Engineer: The target is an HPt domain-containing protein from a Planctomycetota bacterium: MNQHPAFDHQRINSLTELFGNSDAVRDLYIEFLDSCPERLAVIKQGVIDRRADLIEFAAHAIHGTSANIGVLNIEETSAAIQSVAHQHQFALVGAYVSELEEQIDGLREHIDLRAVI

The starting binder is a nanobody, numbered sequentially along its chain: QVQLVESGGGSVQAGGSLRLSCVASGDISSIRVMGWFRQAPGKEREGVAALSIRIDKTYYADSVKGRFTVSLDNAKNTVYLQMNSLKPEDTALYYCAAATIVPPGGLLAELYDYWGQGTQVTVSA

A model of the two together, with the target as the first chain:
Amino acid sequence: MNQHPAFDHQRINSLTELFGNSDAVRDLYIEFLDSCPERLAVIKQGVIDRRADLIEFAAHAIHGTSANIGVLNIEETSAAIQSVAHQHQFALVGAYVSELEEQIDGLREHIDLRAVI
Amino acid sequence: QVQLVESGGGSVQAGGSLRLSCVASGDISSIRVMGWFRQAPGKEREGVAALSIRIDKTYYADSVKGRFTVSLDNAKNTVYLQMNSLKPEDTALYYCAAATIVPPGGLLAELYDYWGQGTQVTVSA
Repeated sequence: MNQHPAFDHQRINSLTELFGNSDAVRDLYIEFLDSCPERLAVIKQGVIDRRADLIEFAAHAIHGTSANIGVLNIEETSAAIQSVAHQHQFALVGAYVSELEEQIDGLREHIDLRAVI
Repeated sequence: QVQLVESGGGSVQAGGSLRLSCVASGDISSIRVMGWFRQAPGKEREGVAALSIRIDKTYYADSVKGRFTVSLDNAKNTVYLQMNSLKPEDTALYYCAAATIVPPGGLLAELYDYWGQGTQVTVSA
């Protein structure tokens, strides 16, 4: 079973107010999820190649978007990836990537089953 | 610096309950996870339970699931471990720990930055 998403409801409510409807906010989540496979692939290849710069770049992109749309568990894990990659702890990056995949899959499952966040 | 002070240990008979407390103080604004670890004589330290403060997610070792509950009182900067249905194999020195990043799976001791001195839990048959 995938990890259930953890939402920042204040942030989501603010986005819903800003855009005037929940469908627009849901579309931001779908766009985020669609961007994740490529970014995960870059992180995974960076672990193989021991390229901290590539890992940090891709993890930063996931972190920034997840914070903006209010997905707390993905935000925390992507921040941890940046931190341990910066310190060249590539084995730990690999462990966090496995957790991030479960979190992204859990978010996709949540979005697929619901009309709103 | 972060200081962690455990309390609530003691002796109980099998089947009993204990509640451990850990008060955090100092530069705690960067702490993202607090957890409980234990070490029995002759064994390696093992993770018991942890809580991610920001997302209120809990982690448990398989051996304690359903019996132990970790919780947090943010107002008191205190993490608790409620231990029910205690068994002799739960006997150990229990440590509170805290970290600035949440370890993968929550319970990797080597990623915890701060440690308390421990409180003894003894469960007799």

Where does it sit?

Analyst: On a mostly helical face. The binder's CDR2 meets target L72, N73, E75 and E76, plus loop residues Q3 and A6, while CDR3 meets target L92, A95, Y96 and E99. All structures and binding effects here are computed, not measured. Each variant is compared with the template, the best design so far.

Engineer: Take L111F in CDR3, where the leucine packs against target L92.

Analyst: Predicted affinity falls sharply, and the binder has no reliable placement. Both side chains are hydrophobic, so I suspect shape: a broad, rigid ring may not fit where leucine does.

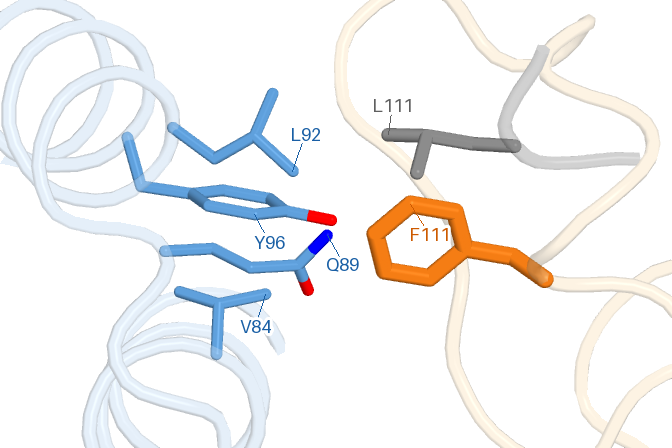
L111F near target V84, Q89, L92 and Y96, with the old side chain gray, the new one orange and target residues blue. In every panel, a dashed line is a polar contact in that particular model; the text goes by what most predictions agree on, which may be fewer bonds.

Engineer: What about R32A in CDR1? That arginine only grazes target E76.

Analyst: It ranks lower, and the docking becomes uncertain. Such a light contact hardly explains that, though a positive charge near an acidic surface may help even from a distance.

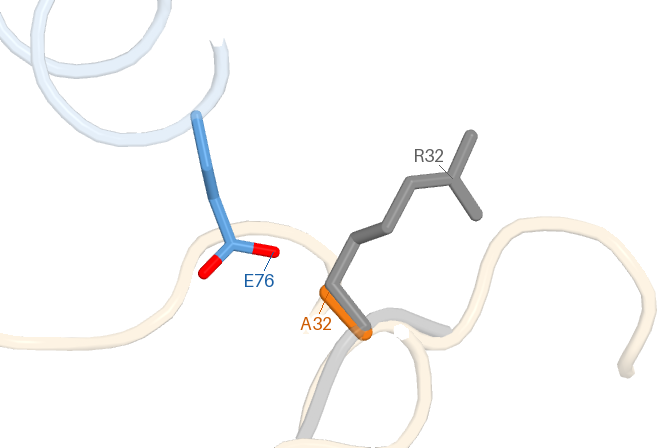
R32A beside target E76.

Engineer: Suppose K57R in CDR2 comes with L111S. The lysine hydrogen-bonds to target Q3, and the leucine rests on target L92.

Analyst: The pair is strongly disfavored by the calculation, with no dependable binding geometry. Arginine keeps the charge, while serine gives up a hydrophobic contact. That makes serine the likelier cause, but the two aren't separated.

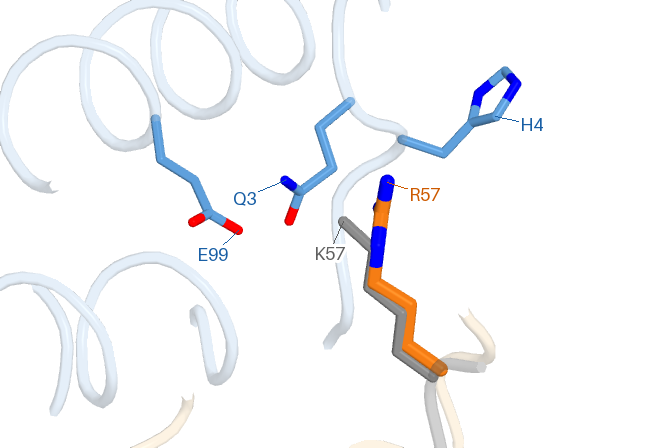
K57R with target Q3, H4 and E99.

Engineer: R54 in CDR2 forms a salt bridge with target E75 and lies against E76. How does R54V fare?

Analyst: It comes out far behind in the prediction, without a credible pose. Valine has neither the charge nor the reach to engage those glutamates, so the substitution probably removes an anchor.

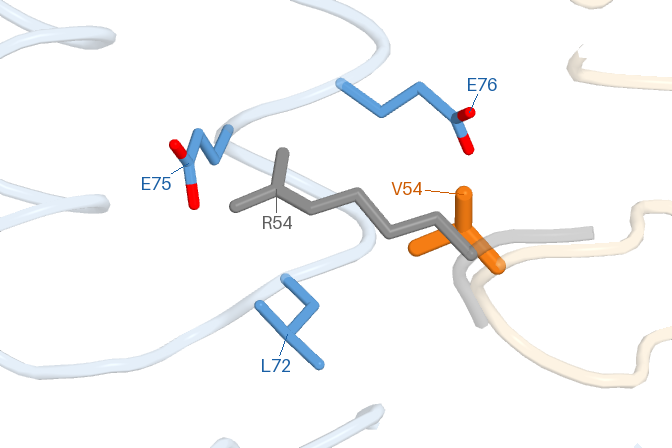
R54V near target L72, E75 and E76.

Engineer: Its neighbor I55 packs against target A6, L72 and N73. And I55T?

Analyst: Predicted affinity rises, and this becomes the template. T55 keeps all those partners. Binder V102 gains packing on target E76, while R54 loses its own, and K57 loses its hydrogen bond to target Q3. Threonine is branched like isoleucine but smaller and partly polar, which may suit a spot bordered by an asparagine.

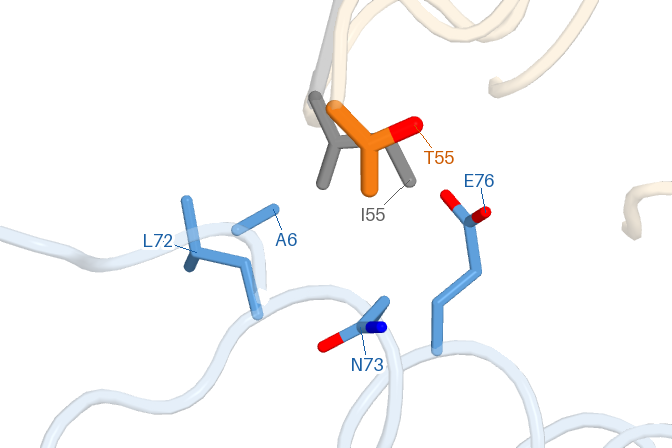
I55T among target A6, L72, N73 and E76.

Engineer: Consider S52G with R54K, both in CDR2. The serine hydrogen-bonds to target E76, and the arginine pairs with E75.

Analyst: That variant ranks much lower. G52 makes no stable contact, and K54 merely brushes target L72 and E76, without the salt bridge. Positive charge alone seems insufficient, perhaps because lysine lacks arginine's reach and forked hydrogen-bonding tip, although the missing serine hydroxyl could also matter.

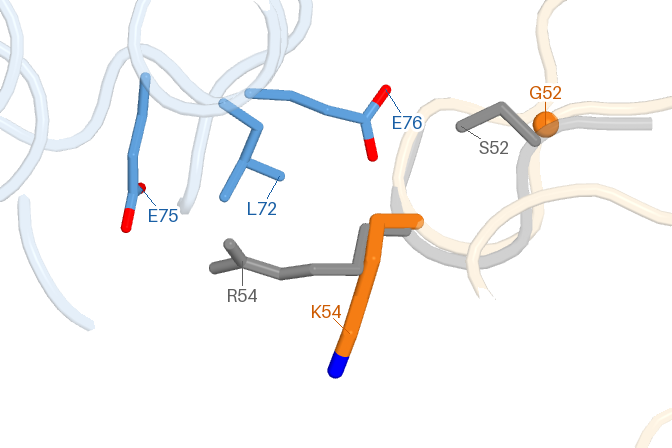
R54K and S52G near target L72, E75 and E76.

Engineer: In CDR3, G105 makes a backbone hydrogen bond to target E99. What does G105F do?

Analyst: The calculation disfavors it. F105 only skims E99, and the hydrogen bond is gone. In this template the ring apparently finds no seat to make up for that loss.

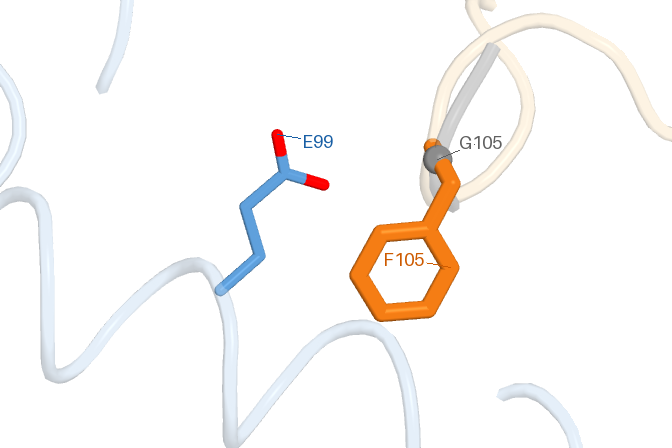
G105F beside target E99.

Engineer: How about P103E with P104E in the same loop? P103 lightly touches target Y96, and P104 packs against A95 and Y96.

Analyst: Predicted affinity drops steeply, and no trustworthy complex emerges. The pair puts negative charge near an acidic face and removes prolines that probably shape the loop. Either effect could be responsible.

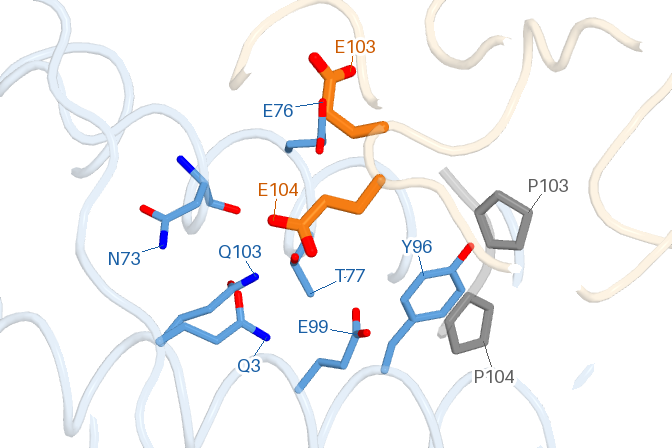
P103E and P104E overlaid on the template's pose, with target residues including E76, Y96 and E99.

Engineer: Back in CDR2, T55 sits against target A6, L72 and N73. What happens with T55P?

Analyst: It ranks far below the template, and the binder's position is left unresolved. Proline removes both the hydroxyl and the backbone NH and restricts the backbone, so it may distort the turn that also carries R54.

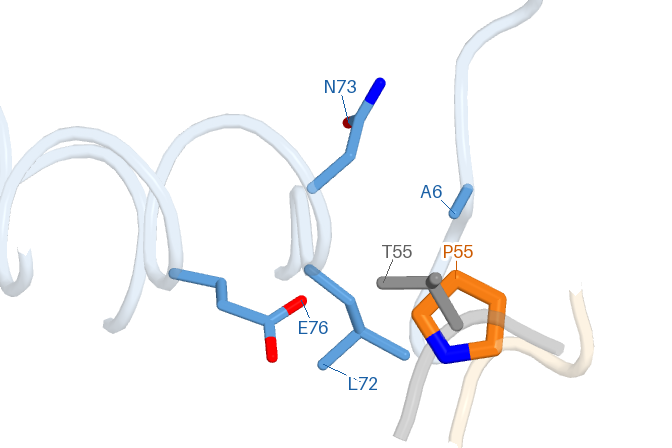
T55P with target A6, L72, N73 and E76.

Engineer: Take R32Y with I101V. R32 sits at the fringe of target E76, and I101 in CDR3 packs on target A80.

Analyst: This one comes out behind in the prediction. Y32 still grazes E76 and V101 still meets A80, so the contacts don't explain it. Losing the positive charge would fit R32A too, but the shorter valine may contribute.

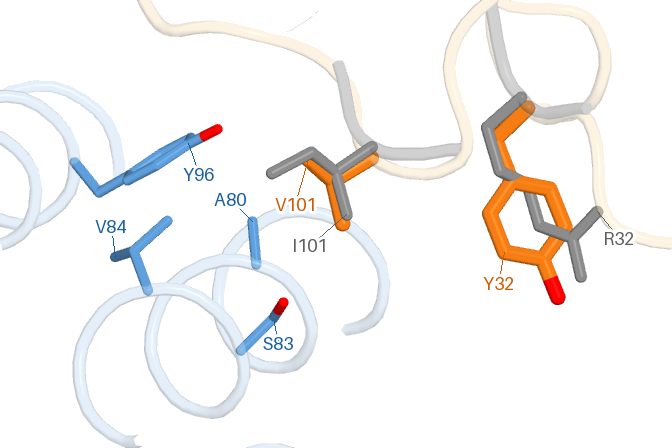
The R32Y and I101V variant, with target A80, S83, V84 and Y96.

Engineer: And I101L with P103R? The isoleucine covers target A80, and the proline just reaches Y96.

Analyst: They are heavily disfavored by the calculation, which finds no convincing arrangement. Arginine might seem suited to an acidic target, yet both variants that replace P103 lose the pose, whichever charge they bring. Loop shape may matter more, though each includes another substitution, here leucine with its different branching.

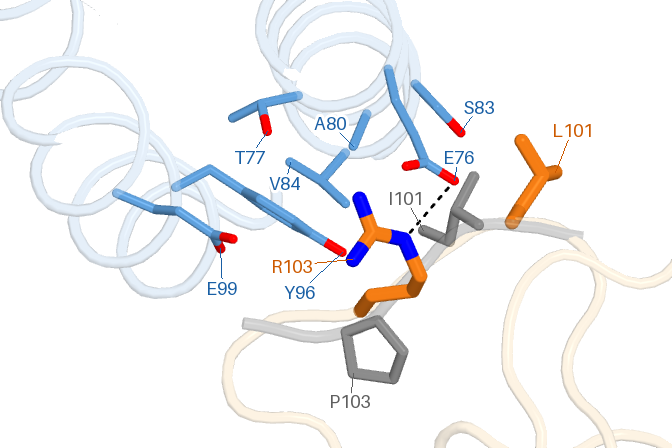
I101L and P103R near target residues including E76, A80, Y96 and E99.

Engineer: What of P104L with L111D? The proline lies on target A95 and Y96, and the leucine on L92.

Analyst: There is a large fall in predicted affinity, and the placement is unreliable. Aspartate puts a charge against a hydrophobic partner, and leucine at 104 relaxes the loop's backbone. Both are plausible costs, and I can't apportion them.

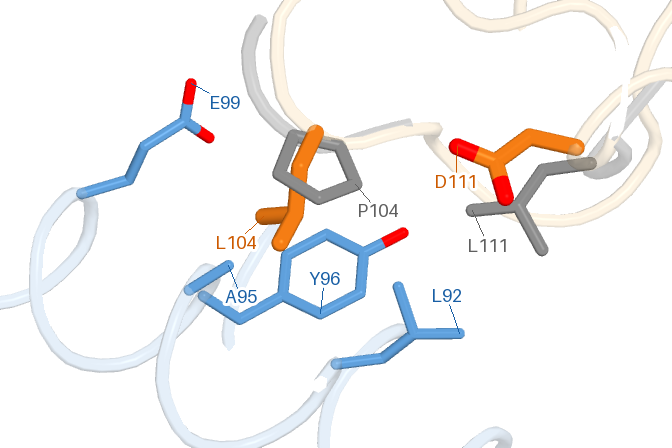
P104L and L111D superimposed on the template's pose, with target L92, A95, Y96 and E99.

Engineer: Suppose K57Q is combined with G105F. K57 now only brushes target Q3, and G105 has its backbone bond to target E99.

Analyst: The combination ranks higher and becomes the template. F105 keeps the backbone bond and packs along target S98, E99 and E102. Q57 lightly touches target Q3 and H4, binder Y59 gains a hydrogen bond to E99, and T55 loses target A6. G105F alone ranks lower on the same template, so the difference lies with K57Q. Glutamine may permit a shift that seats the ring, though its effect without F105 is unknown.

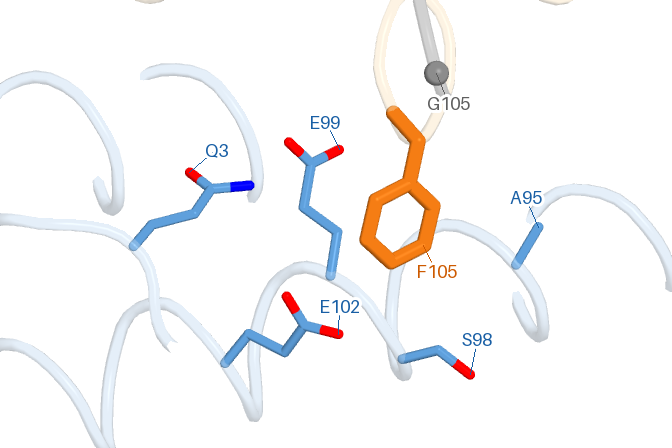
G105F with target Q3, A95, S98, E99 and E102.

Engineer: How does I31L with V102P do? I31 in CDR1 has no lasting target contact. V102 in CDR3 packs on target E76 and makes a backbone hydrogen bond to Y96.

Analyst: It comes out ahead in the prediction, and both substitutions join the template. L31 stays off the target, and P102 keeps valine's contacts. Binder R54 adds packing and a salt bridge with target E76, T55 regains A6, and S52 loses its bond to E76. Proline may stiffen CDR3 in a useful shape, but an indirect effect of L31 is also possible.

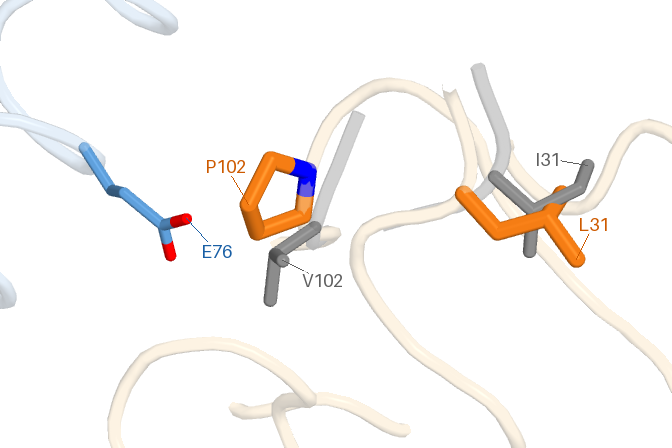
The I31L and V102P variant, with target E76.

Engineer: Consider Q57K with F105L. Q57 packs on target Q3, and F105 spans S98, E99 and E102, with its backbone bonded to E99.

Analyst: The variant ranks much lower. K57 still packs on Q3, but L105 hardly reaches E99, and binder Y59 loses both its hydrogen bond and its packing there. Leucine may be a poor substitute for the flat ring. Yet F105 also sits badly when 57 is lysine, so either substitution could be the cause.

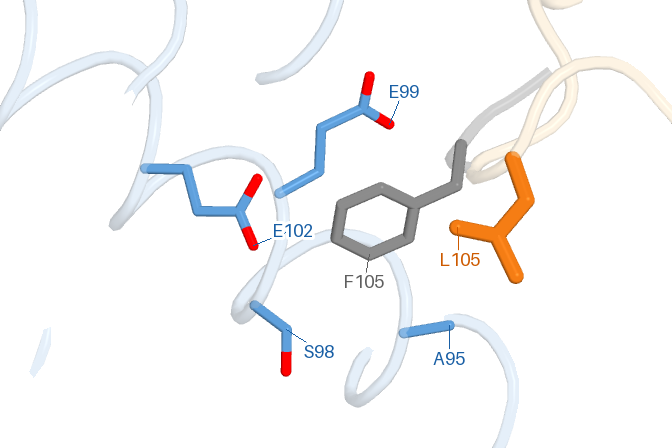
F105L beside target A95, S98, E99 and E102.

Engineer: What about T55Y with P102L? T55 contacts target A6, L72 and N73, while P102 packs on E76 and bonds to Y96 through its backbone.

Analyst: Predicted affinity falls. Both positions keep their partners, and Y55 also reaches E76. However, binder R54 stops packing on E76, and I101 comes off target A80. The tyrosine may crowd R54, or the leucine may loosen CDR3.

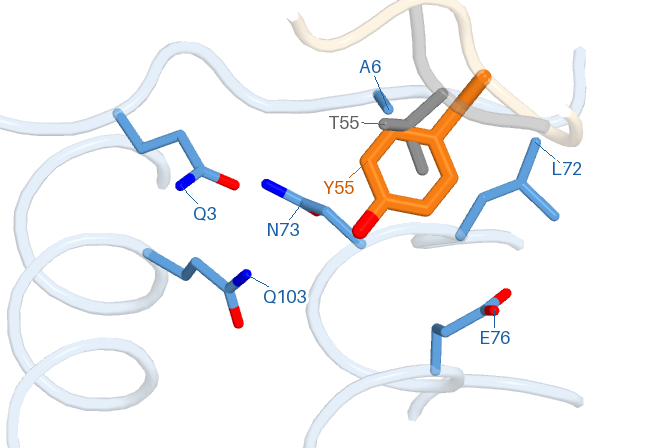
T55Y among target residues including A6, L72, N73 and E76.

Engineer: And T55V with L111M? The threonine has those same partners, and the leucine still packs on target L92.

Analyst: The calculation disfavors the pair. V55 trades target A6 for E76, and M111 touches Y96 as well as L92. Binder S52 recovers its bond to E76, but R54 loses its salt bridge and packing there, and Q57 loses its packing on Q3. Valine is about threonine's size, which hints that the hydroxyl matters, though methionine could be the cost instead.

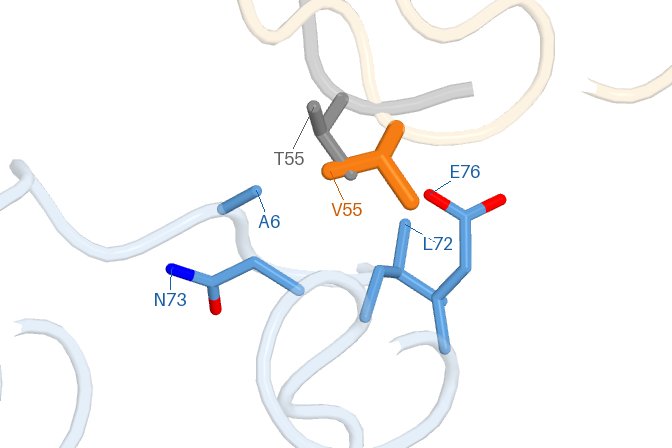
T55V near target A6, L72, N73 and E76.

Engineer: Take Y59V in CDR2 with F105Y. Y59 packs on target E99 and hydrogen-bonds to it, and F105 lies along S98, E99 and E102.

Analyst: It comes out behind in the prediction. V59 loses steady contact with the target. Y105 retains the backbone bond and adds hydrogen bonds to target E102 and the backbone of E99, but no longer packs on S98. Binder S52 bonds to target E76, Q57 trades Q3 for the backbone of H4, and P104 reaches L92, while R54 loses its E76 salt bridge. The new bonds apparently don't offset the losses, though F105Y isn't assessed alone.

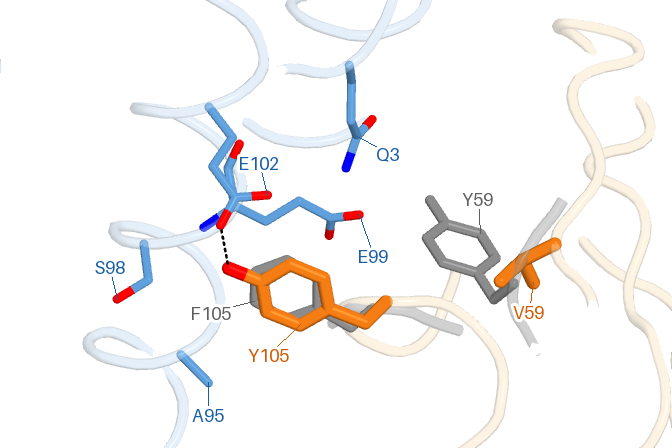
F105Y and Y59V with target Q3, A95, S98, E99 and E102.

Engineer: Which design is best overall?

Analyst: The one carrying I31L, I55T, K57Q, V102P and G105F. It ranks far above the start, with a confidently predicted interface: QVQLVESGGGSVQAGGSLRLSCVASGDISSLRVMGWFRQAPGKEREGVAALSIRTDQTYYADSVKGRFTVSLDNAKNTVYLQMNSLKPEDTALYYCAAATIPPPFGLLAELYDYWGQGTQVTVSA

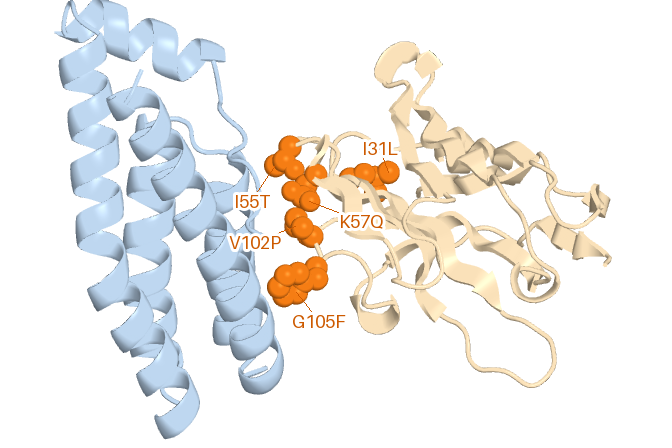
The final complex, with the target pale blue, the binder pale orange and side chains that differ from the start as orange spheres.

Engineer: So what does this target want from a binder?

Analyst: The predictions favor arginines facing its acidic patch: binder R54 pairs with target E75 and E76, and R32 with E76 in the final design. They favor a small, polar T55 against target A6, L72 and N73. Around target E99, they favor binder Y59 and an aromatic F105 that keeps its backbone hydrogen bond, provided F105 comes with the neutral Q57 by target Q3.

In CDR3, the preference is for I101 on target A80, L111 on target L92, and prolines from 102 to 104 running past target E76, Y96 and A95, although much of that evidence comes from paired substitutions. The predictions argue against removing either arginine, putting proline at 55 or phenylalanine at 111, and, less certainly, bringing acidic side chains into CDR3. Extra contacts at one position are not enough when the same variant loses established ones elsewhere.